Designing a helical minibinder against a PBP domain protein

The surface this binder covers, on a PBP domain-containing protein from Pseudomonadota, centres on a long loop and the helices on either side of it. It offers aromatic rings to pack against, exposed backbone for hydrogen bonds, and positive charges around the edge. The binder is a 69-residue miniprotein that lays two helices across it.

Target sequence: MLLTDSMPALAGETQVAVIVSSRAPRVAFDRAMLRAIYLKKIFIGQNGRRLIPVNLPPGNPLRDAFSHALIDMRDAQLQEYWNRQYFQGISPPYVLGSQKAVVRFVAGTPGAIGYVWPCHVDSSVHAVLMISLPTPVAGPDPEACPANPQP

Starting binder: DDDDDDKLEILEDLLVNFLYRIIQAVRGQLKEAGKDGKDTRRVRRQVERAIAKQAKEFIELLAQILSDA

Here is the predicted structure of the unmutated complex.
Amino acid sequence: MLLTDSMPALAGETQVAVIVSSRAPRVAFDRAMLRAIYLKKIFIGQNGRRLIPVNLPPGNPLRDAFSHALIDMRDAQLQEYWNRQYFQGISPPYVLGSQKAVVRFVAGTPGAIGYVWPCHVDSSVHAVLMISLPTPVAGPDPEACPANPQP
Amino acid sequence: DDDDDDKLEILEDLLVNFLYRIIQAVRGQLKEAGKDGKDTRRVRRQVERAIAKQAKEFIELLAQILSDA
């Protein structure tokens, strides 16, 4: 049954691509694993490679939607979590200023993981997971994909 | 040209990340020392180790990014 495809579109959801380098081994990811990676609870992938998750800046519409859907912590709880991790010598994911920078970094860095809107995926990276997110309601996103939903 | 601009943006972002990580690591060690009134030499060593860890990770990351250019 294909009803699920139409329901996410009606609910104002869109998909984000979780990407790794095209040179990286194909490794299966699910949402629970991705959450643990972004919380720095998992440092090494199944293939023994160090995992390097990257993030977009706070306030970026994609970042806010991704963080809310994946982490599901209130801002104060998440800030307290990272304060504790810093004391233990564990830093949050690196923050890169744009989706273009994320693609470039992920393509060139073994073990790196990032997320972008699908139109930013090129041959240098491949999507290992697609996540449905609420369409951001914040102001214009200069890196938003074209408005044509079904090219 | 686009390749060079992208590299500069990434390097700038990573430098900001590195400085922030250094600041947070030092703050964490000093906050702990204030709670316990610990030996200042022990606190100094802990701060030095925290800074060294961040610097090592950053240098390794930079080398990896630059070698892929």

All structures and outcomes here are in silico predictions, with binding judged by a model's score for the interface and never measured.

At the start, the binder's first helix follows the target's loop. Binder residues Ile10 and Leu14 lie against target Phe105, while Asp13, Asn17 and Arg21 hydrogen-bond to the target backbone at Gly97, Val95 and Pro92, respectively. From the second helix, Leu61 meets target Tyr94 and Phe105. Each mutant is built on the running best, initially this design, and compared with it. Mutations always refer to the binder.

The first mutant pairs p.Asp6Gly with p.Asn17Arg, and is inferior by the score. Asp6 had rested against target Arg104, and Asn17 against target Tyr94 and Val95. The mutant cannot be placed reliably, so explanations are tentative: glycine may loosen the helix, or arginine may be too long to sit beside the loop.

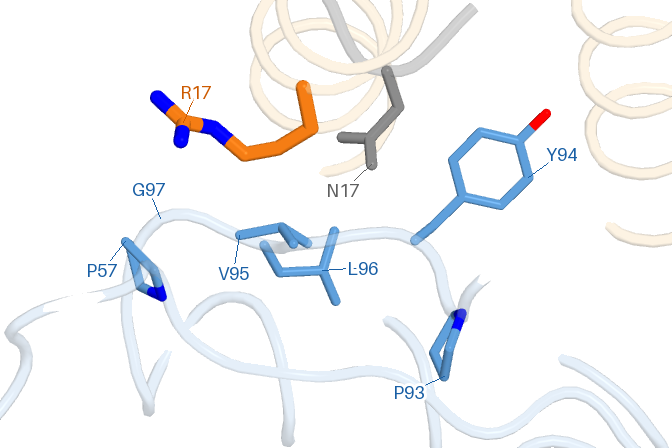
The p.Asn17Arg site near target Tyr94, Val95 and Leu96, with the old side chain gray, the new one orange and target residues blue. Only one of the repeated predictions is pictured each time, with dashes for its possible hydrogen bonds; the text counts only contacts that most of the models share.

On its own, p.Leu14Gln is predicted to impair binding. Leucine sits among target Tyr94, Leu96 and Phe105, and with glutamine no dependable pose emerges. A polar amide probably suits this greasy patch poorly, since burying it means giving up hydrogen bonds to water.

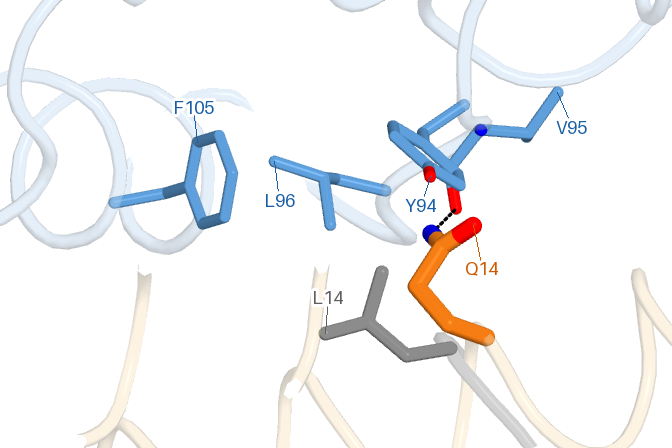
The p.Leu14Gln site among target Tyr94, Leu96 and Phe105.

Combining p.Asp6Glu, p.Glu9Lys, p.Glu32Leu and p.Ile59Leu leaves predicted affinity about the same. The longer Glu6 hydrogen-bonds to target Ser98 and the backbone of Ala101, but Leu32 only grazes target Phe87, where glutamate had packed. Positions 9 and 59 make no steady contact either way. Gains and losses may cancel, and the starting design stays.

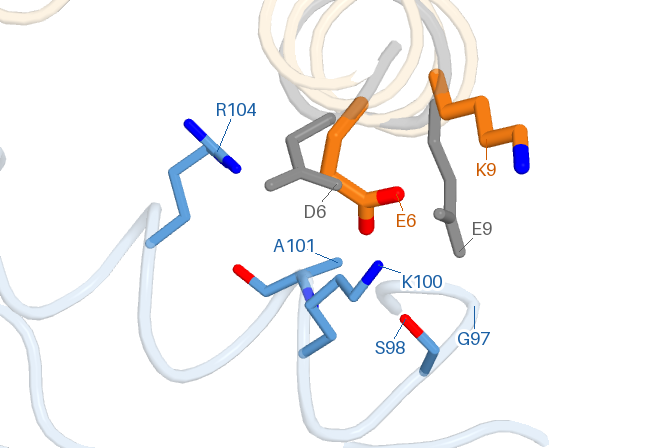
The p.Asp6Glu and p.Glu9Lys sites near target Ser98, Lys100, Ala101 and Arg104.

Together, p.Gln24Val and p.Leu61Phe give a predicted loss. Gln24 had leaned on target Tyr86, and Leu61 on target Tyr94 and Phe105; the new contacts are uncertain. Valine is shorter and less comfortable in a helix, while phenylalanine could crowd the target's rings, so either might be responsible.

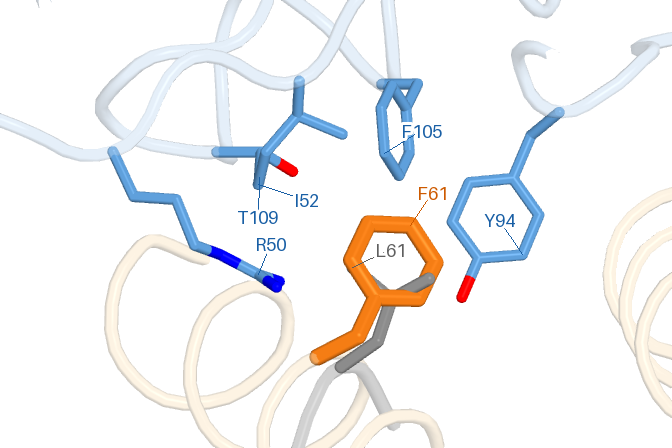
The p.Leu61Phe mutation, laid onto the earlier design's pose, near target Ile52, Tyr94 and Phe105.

With p.Glu9Leu, the calculation shows no real change. Neither side chain holds a lasting contact with the target, so the added hydrophobic surface seems to have nothing to cover. The mutation is not kept.

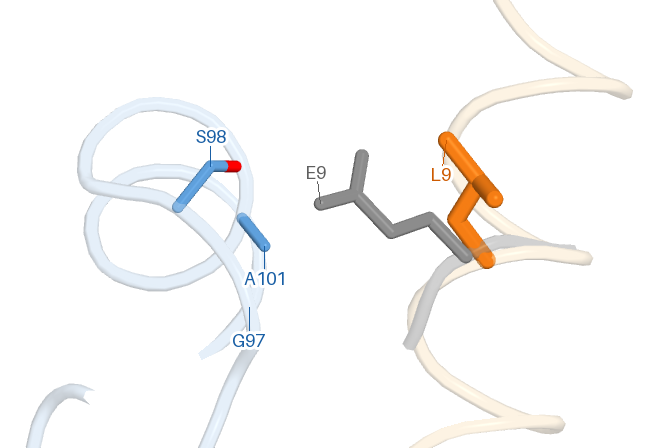
The p.Glu9Leu site near target Gly97, Ser98 and Ala101.

In the second helix, p.Ala50Phe is favored by the calculation. Alanine made no steady contact, whereas the phenyl ring reaches target Tyr86 and Gly89, plausibly filling unused space. Elsewhere, binder Glu57 gains a hydrogen bond to target Tyr94 and binder Gln64 bonds to target Gly108 and Thr109, though binder Asp68 loses its salt bridge to target Arg23. This becomes the running best.

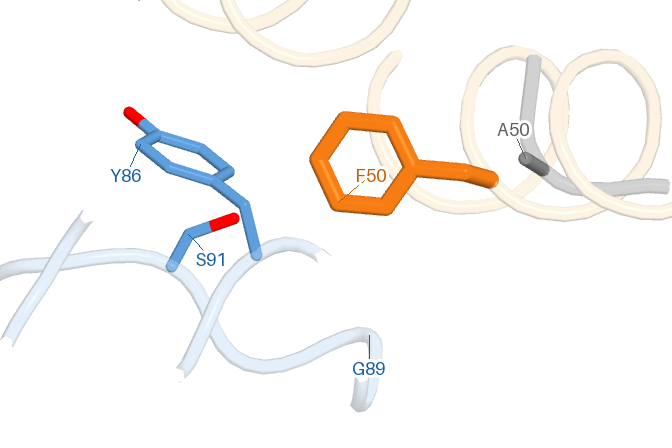
The p.Ala50Phe site beside target Tyr86, Gly89 and Ser91.

With p.Glu9Lys, p.Glu32Leu, p.Glu57Arg and p.Leu61Ile, predicted affinity decreases sharply. No trustworthy pose results. The first two mutations appeared in a neutral mutant earlier, so suspicion falls on the others: Glu57 had hydrogen-bonded to target Tyr94, and Leu61 had packed against the same ring. A reversed charge or a differently branched side chain could upset that arrangement.

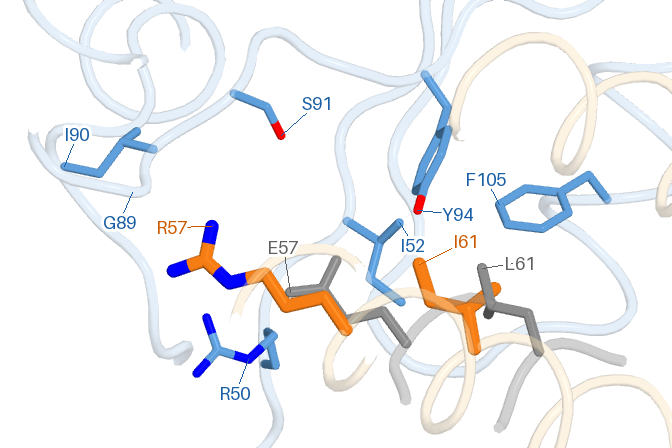
The p.Leu61Ile and p.Glu57Arg sites near target Arg50, Tyr94 and Phe105.

The pair p.Ala25Tyr and p.Gln54Glu brings a large predicted gain. Tyr25 reaches target Gly89, which alanine did not, and Glu54 turns a glancing contact with target Ser91 into a hydrogen bond. Binder Gln29 also engages target Phe87, although Phe50 leaves target Tyr86 and Gln64 loses its hydrogen bonds. Glycine leaves the loop's backbone open, which may suit a flat ring, but the two mutations cannot be credited separately. Both are carried forward.

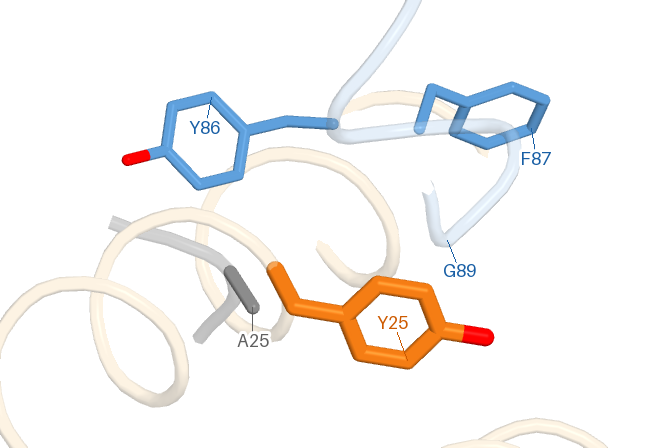
The p.Ala25Tyr site beside target Tyr86, Phe87 and Gly89.

A mutant carrying p.Leu14Phe, p.Glu32Thr, p.Lys53Met and p.Asp68Ser is far inferior by the score. Its position on the target is unresolved. Leu14 had fitted against target Tyr94 and Phe105, while Glu32, Lys53 and Asp68 had engaged target Phe87, Gly89 and Arg104, respectively. Crowding at position 14 is one possible cause; another is that methionine cannot reproduce lysine's hydrogen bond to the backbone.

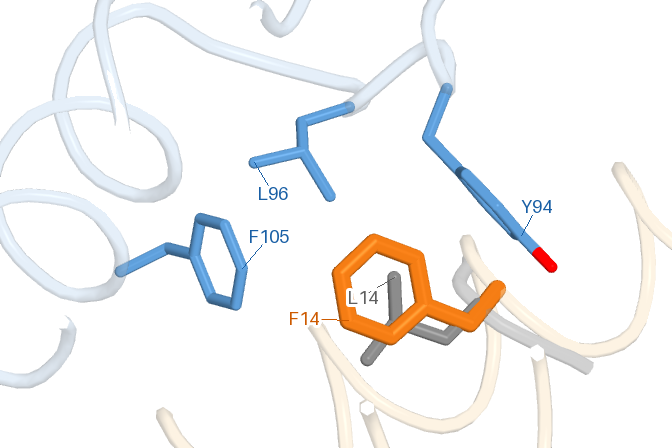
The p.Leu14Phe site among target Tyr94, Leu96 and Phe105.

The single mutation p.Gln64Thr is neutral in the calculation and is not retained. In this background, glutamine and threonine both merely brush target Gly108, Thr109 and Pro110, so there is apparently little to lose.

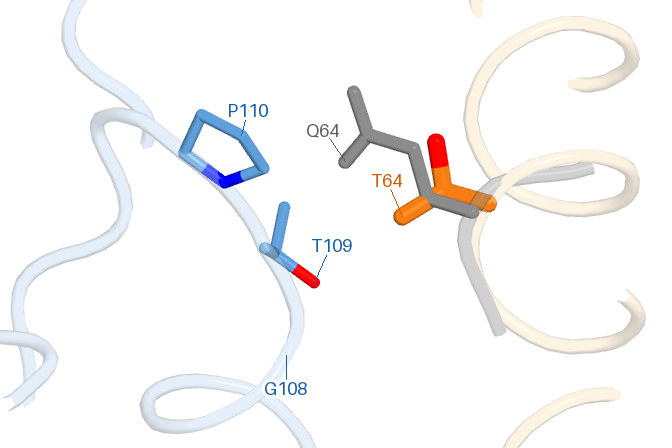
The p.Gln64Thr site near target Gly108, Thr109 and Pro110.

Back in the first helix, p.Asn17Val is predicted to impair binding severely. Asparagine packs against target Tyr94 and hydrogen-bonds to the backbone of Val95, while the valine mutant finds no convincing placement. Valine's side chain cannot form hydrogen bonds, which suggests that this stretch of backbone needs a polar partner.

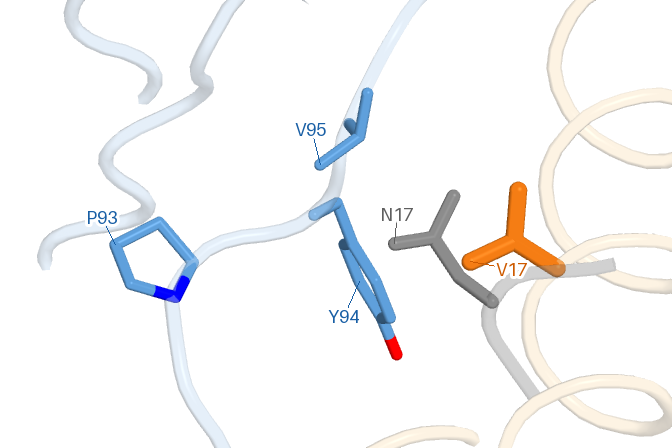
The p.Asn17Val site beside target Pro93, Tyr94 and Val95.

Predicted affinity holds steady with p.Gln24Met. Methionine lies against target Tyr86 just as glutamine does, so reach probably matters more here than polarity. The running best keeps Gln24.

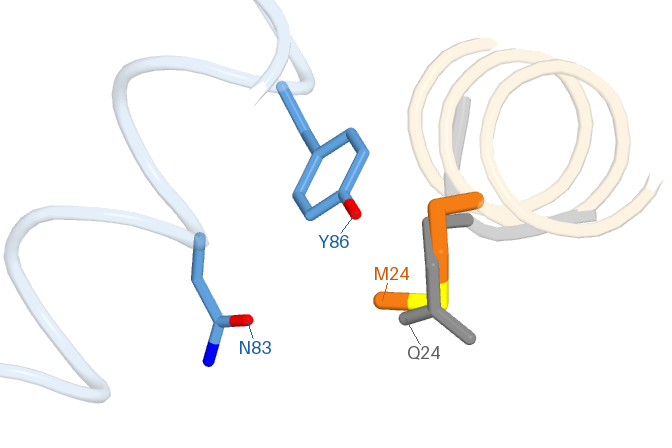
The p.Gln24Met site near target Asn83 and Tyr86.

The set p.Ile10Val, p.Arg21Ile, p.Phe50Tyr and p.Glu57Lys is strongly disfavored by the calculation. Val10 keeps isoleucine's partners, and Tyr50 adds a hydrogen bond to target Ser91. However, Ile21 lacks arginine's hydrogen bonds to target Pro92 and Tyr94, and Lys57 abandons Tyr94 to graze the like-charged target Arg50. Binder Gln29 also lets go of target Phe87. These combined losses along the loop may outweigh the new bond.

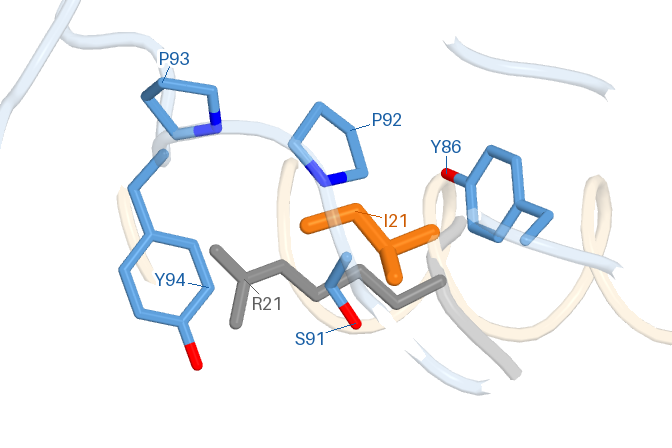
The p.Arg21Ile site near target Tyr86, Ser91, Pro92 and Tyr94.

Introducing p.Asp6Glu, p.Glu9Val, p.Ile10Met and p.Gln29Leu produces a large predicted loss. Glu6 fails to keep aspartate's salt bridges to target Lys100 and Arg104, Val9 drops a hydrogen bond to target Ser98, and Met10 loses target Ala101. Leu29 cannot replace glutamine's bond to the backbone of target Phe87. The first helix seems to loosen at both ends, with no single mutation clearly to blame.

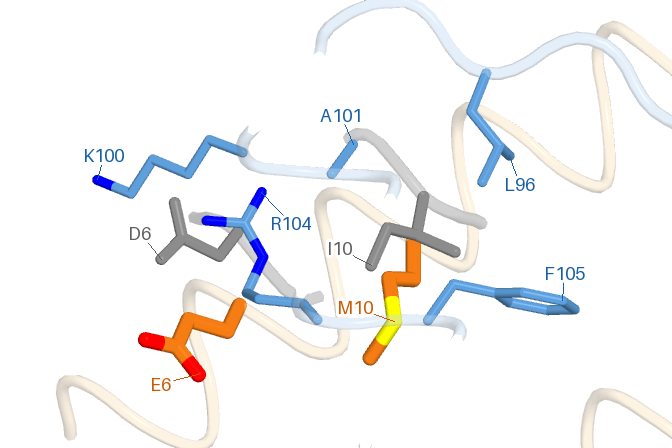
The p.Ile10Met and p.Asp6Glu sites near target Lys100, Ala101, Arg104 and Phe105.

Tried alone, p.Asp68Ser makes no appreciable difference to predicted binding and is set aside. Serine gives up a salt bridge to target Arg104, but an ion pair on the binder's tail, probably exposed to water, may be worth little.

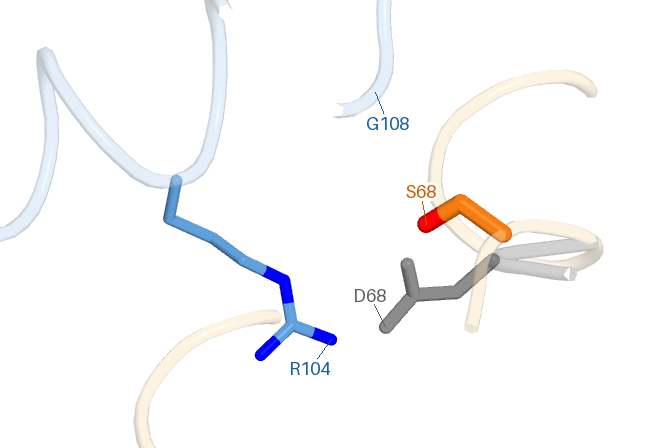
The p.Asp68Ser site near target Arg104 and Gly108.

The combination of p.Asp3Asn, p.Gly28Ala, p.Gln64Tyr and p.Asp68Ser is predicted to improve binding. Ala28 settles against target Tyr86 and Phe87, and Tyr64 against target Pro110, where their predecessors hardly made contact. Asn3 has no steady partner, and Ser68 again forfeits the salt bridge. The new packing is the likeliest explanation, perhaps helped by alanine steadying the helix, though neither mutation is tested alone. All four enter the running best.

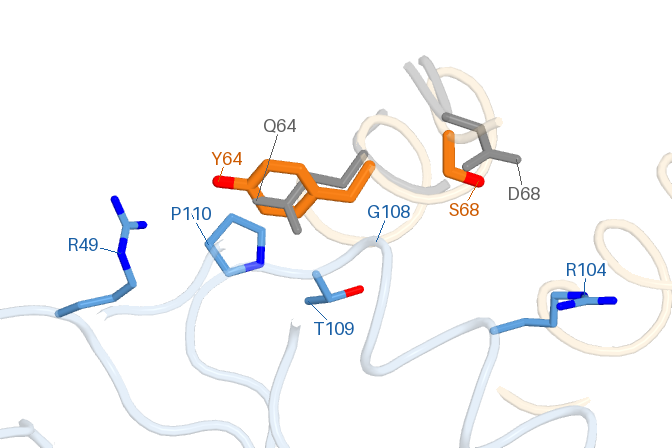
The p.Gln64Tyr and p.Asp68Ser sites near target Arg104, Gly108 and Pro110.

With p.Arg21Phe, p.Lys53Ser, p.Glu60Tyr and p.Leu61Trp, predicted affinity decreases steeply. Trp61 extends to target Ile52 and Thr109 and hydrogen-bonds to Tyr94. Yet Phe21 packs without arginine's hydrogen bonds, Ser53 no longer reaches the backbone of target Gly89, and Tyr60 loses the salt bridge to target Arg50. Added bulk apparently does not make up for these polar contacts together.

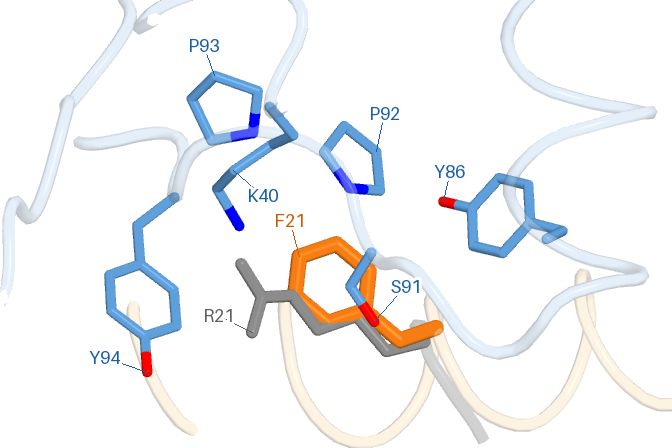
The p.Arg21Phe site near target Lys40, Tyr86, Pro92 and Tyr94.

A mutant with p.Asn17Ser, p.Arg21Ser, p.Gln24Met and p.Glu32Leu is roughly level by the score and is not adopted. Ser17 preserves the hydrogen bond to target Val95, consistent with a need for a small polar residue, while Met24 and Leu32 still cover target Tyr86 and Phe87. Ser21 loses arginine's hydrogen bonds, and the contacts do not fully explain why this is tolerated. Removing a positive charge near target Lys40 may help, but the disfavored Ile21 and Phe21 mutants remove it too.

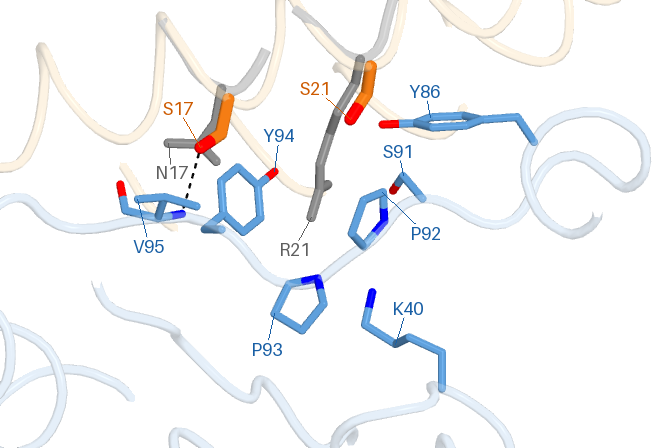
The p.Arg21Ser and p.Asn17Ser sites near target Lys40, Pro92, Tyr94 and Val95.

The best design overall carries p.Asp3Asn, p.Ala25Tyr, p.Gly28Ala, p.Ala50Phe, p.Gln54Glu, p.Gln64Tyr and p.Asp68Ser. It is far superior to the start by the score, and its interface is modelled with confidence.

Final binder: DDNDDDKLEILEDLLVNFLYRIIQYVRAQLKEAGKDGKDTRRVRRQVERFIAKEAKEFIELLAYILSSA

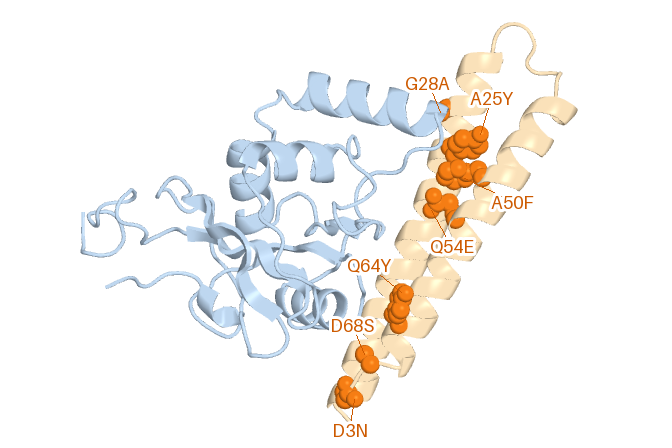
The whole final complex, with the target pale blue, the binder pale orange and side chains that differ from the start as orange spheres.

Against this target, the predictions favor an aliphatic core, with binder Ile10, Leu14, Leu61 and Ile65 covering the patch around target Tyr94 and Phe105. Beside it, they favor polar partners for the loop's backbone at binder Asp13, Gln29, Lys53 and especially position 17, where asparagine or serine makes the bond. Acidic Asp6 and Glu60 face target Lys100 and Arg50, and Glu57 hydrogen-bonds to target Tyr94.

The predicted gains come from mutants that extend packing outward, with aromatic rings at binder positions 25 and 50 over target Gly89, alanine at 28 against target Tyr86 and Phe87, and tyrosine at 64 on target Pro110. Of these, only Phe50 is tested alone. Binder positions 9 and 68 look forgiving, 24 accepts glutamine or methionine, and Arg21 is replaceable in at least one combination.

The clearest things to avoid, by these predictions, are a polar residue such as glutamine at binder position 14 and a nonpolar one such as valine at 17. Mutants with a positive charge at 57, a hydrophobic residue at 21 or a replacement for Leu61 are also disfavored, although those changes always come with others.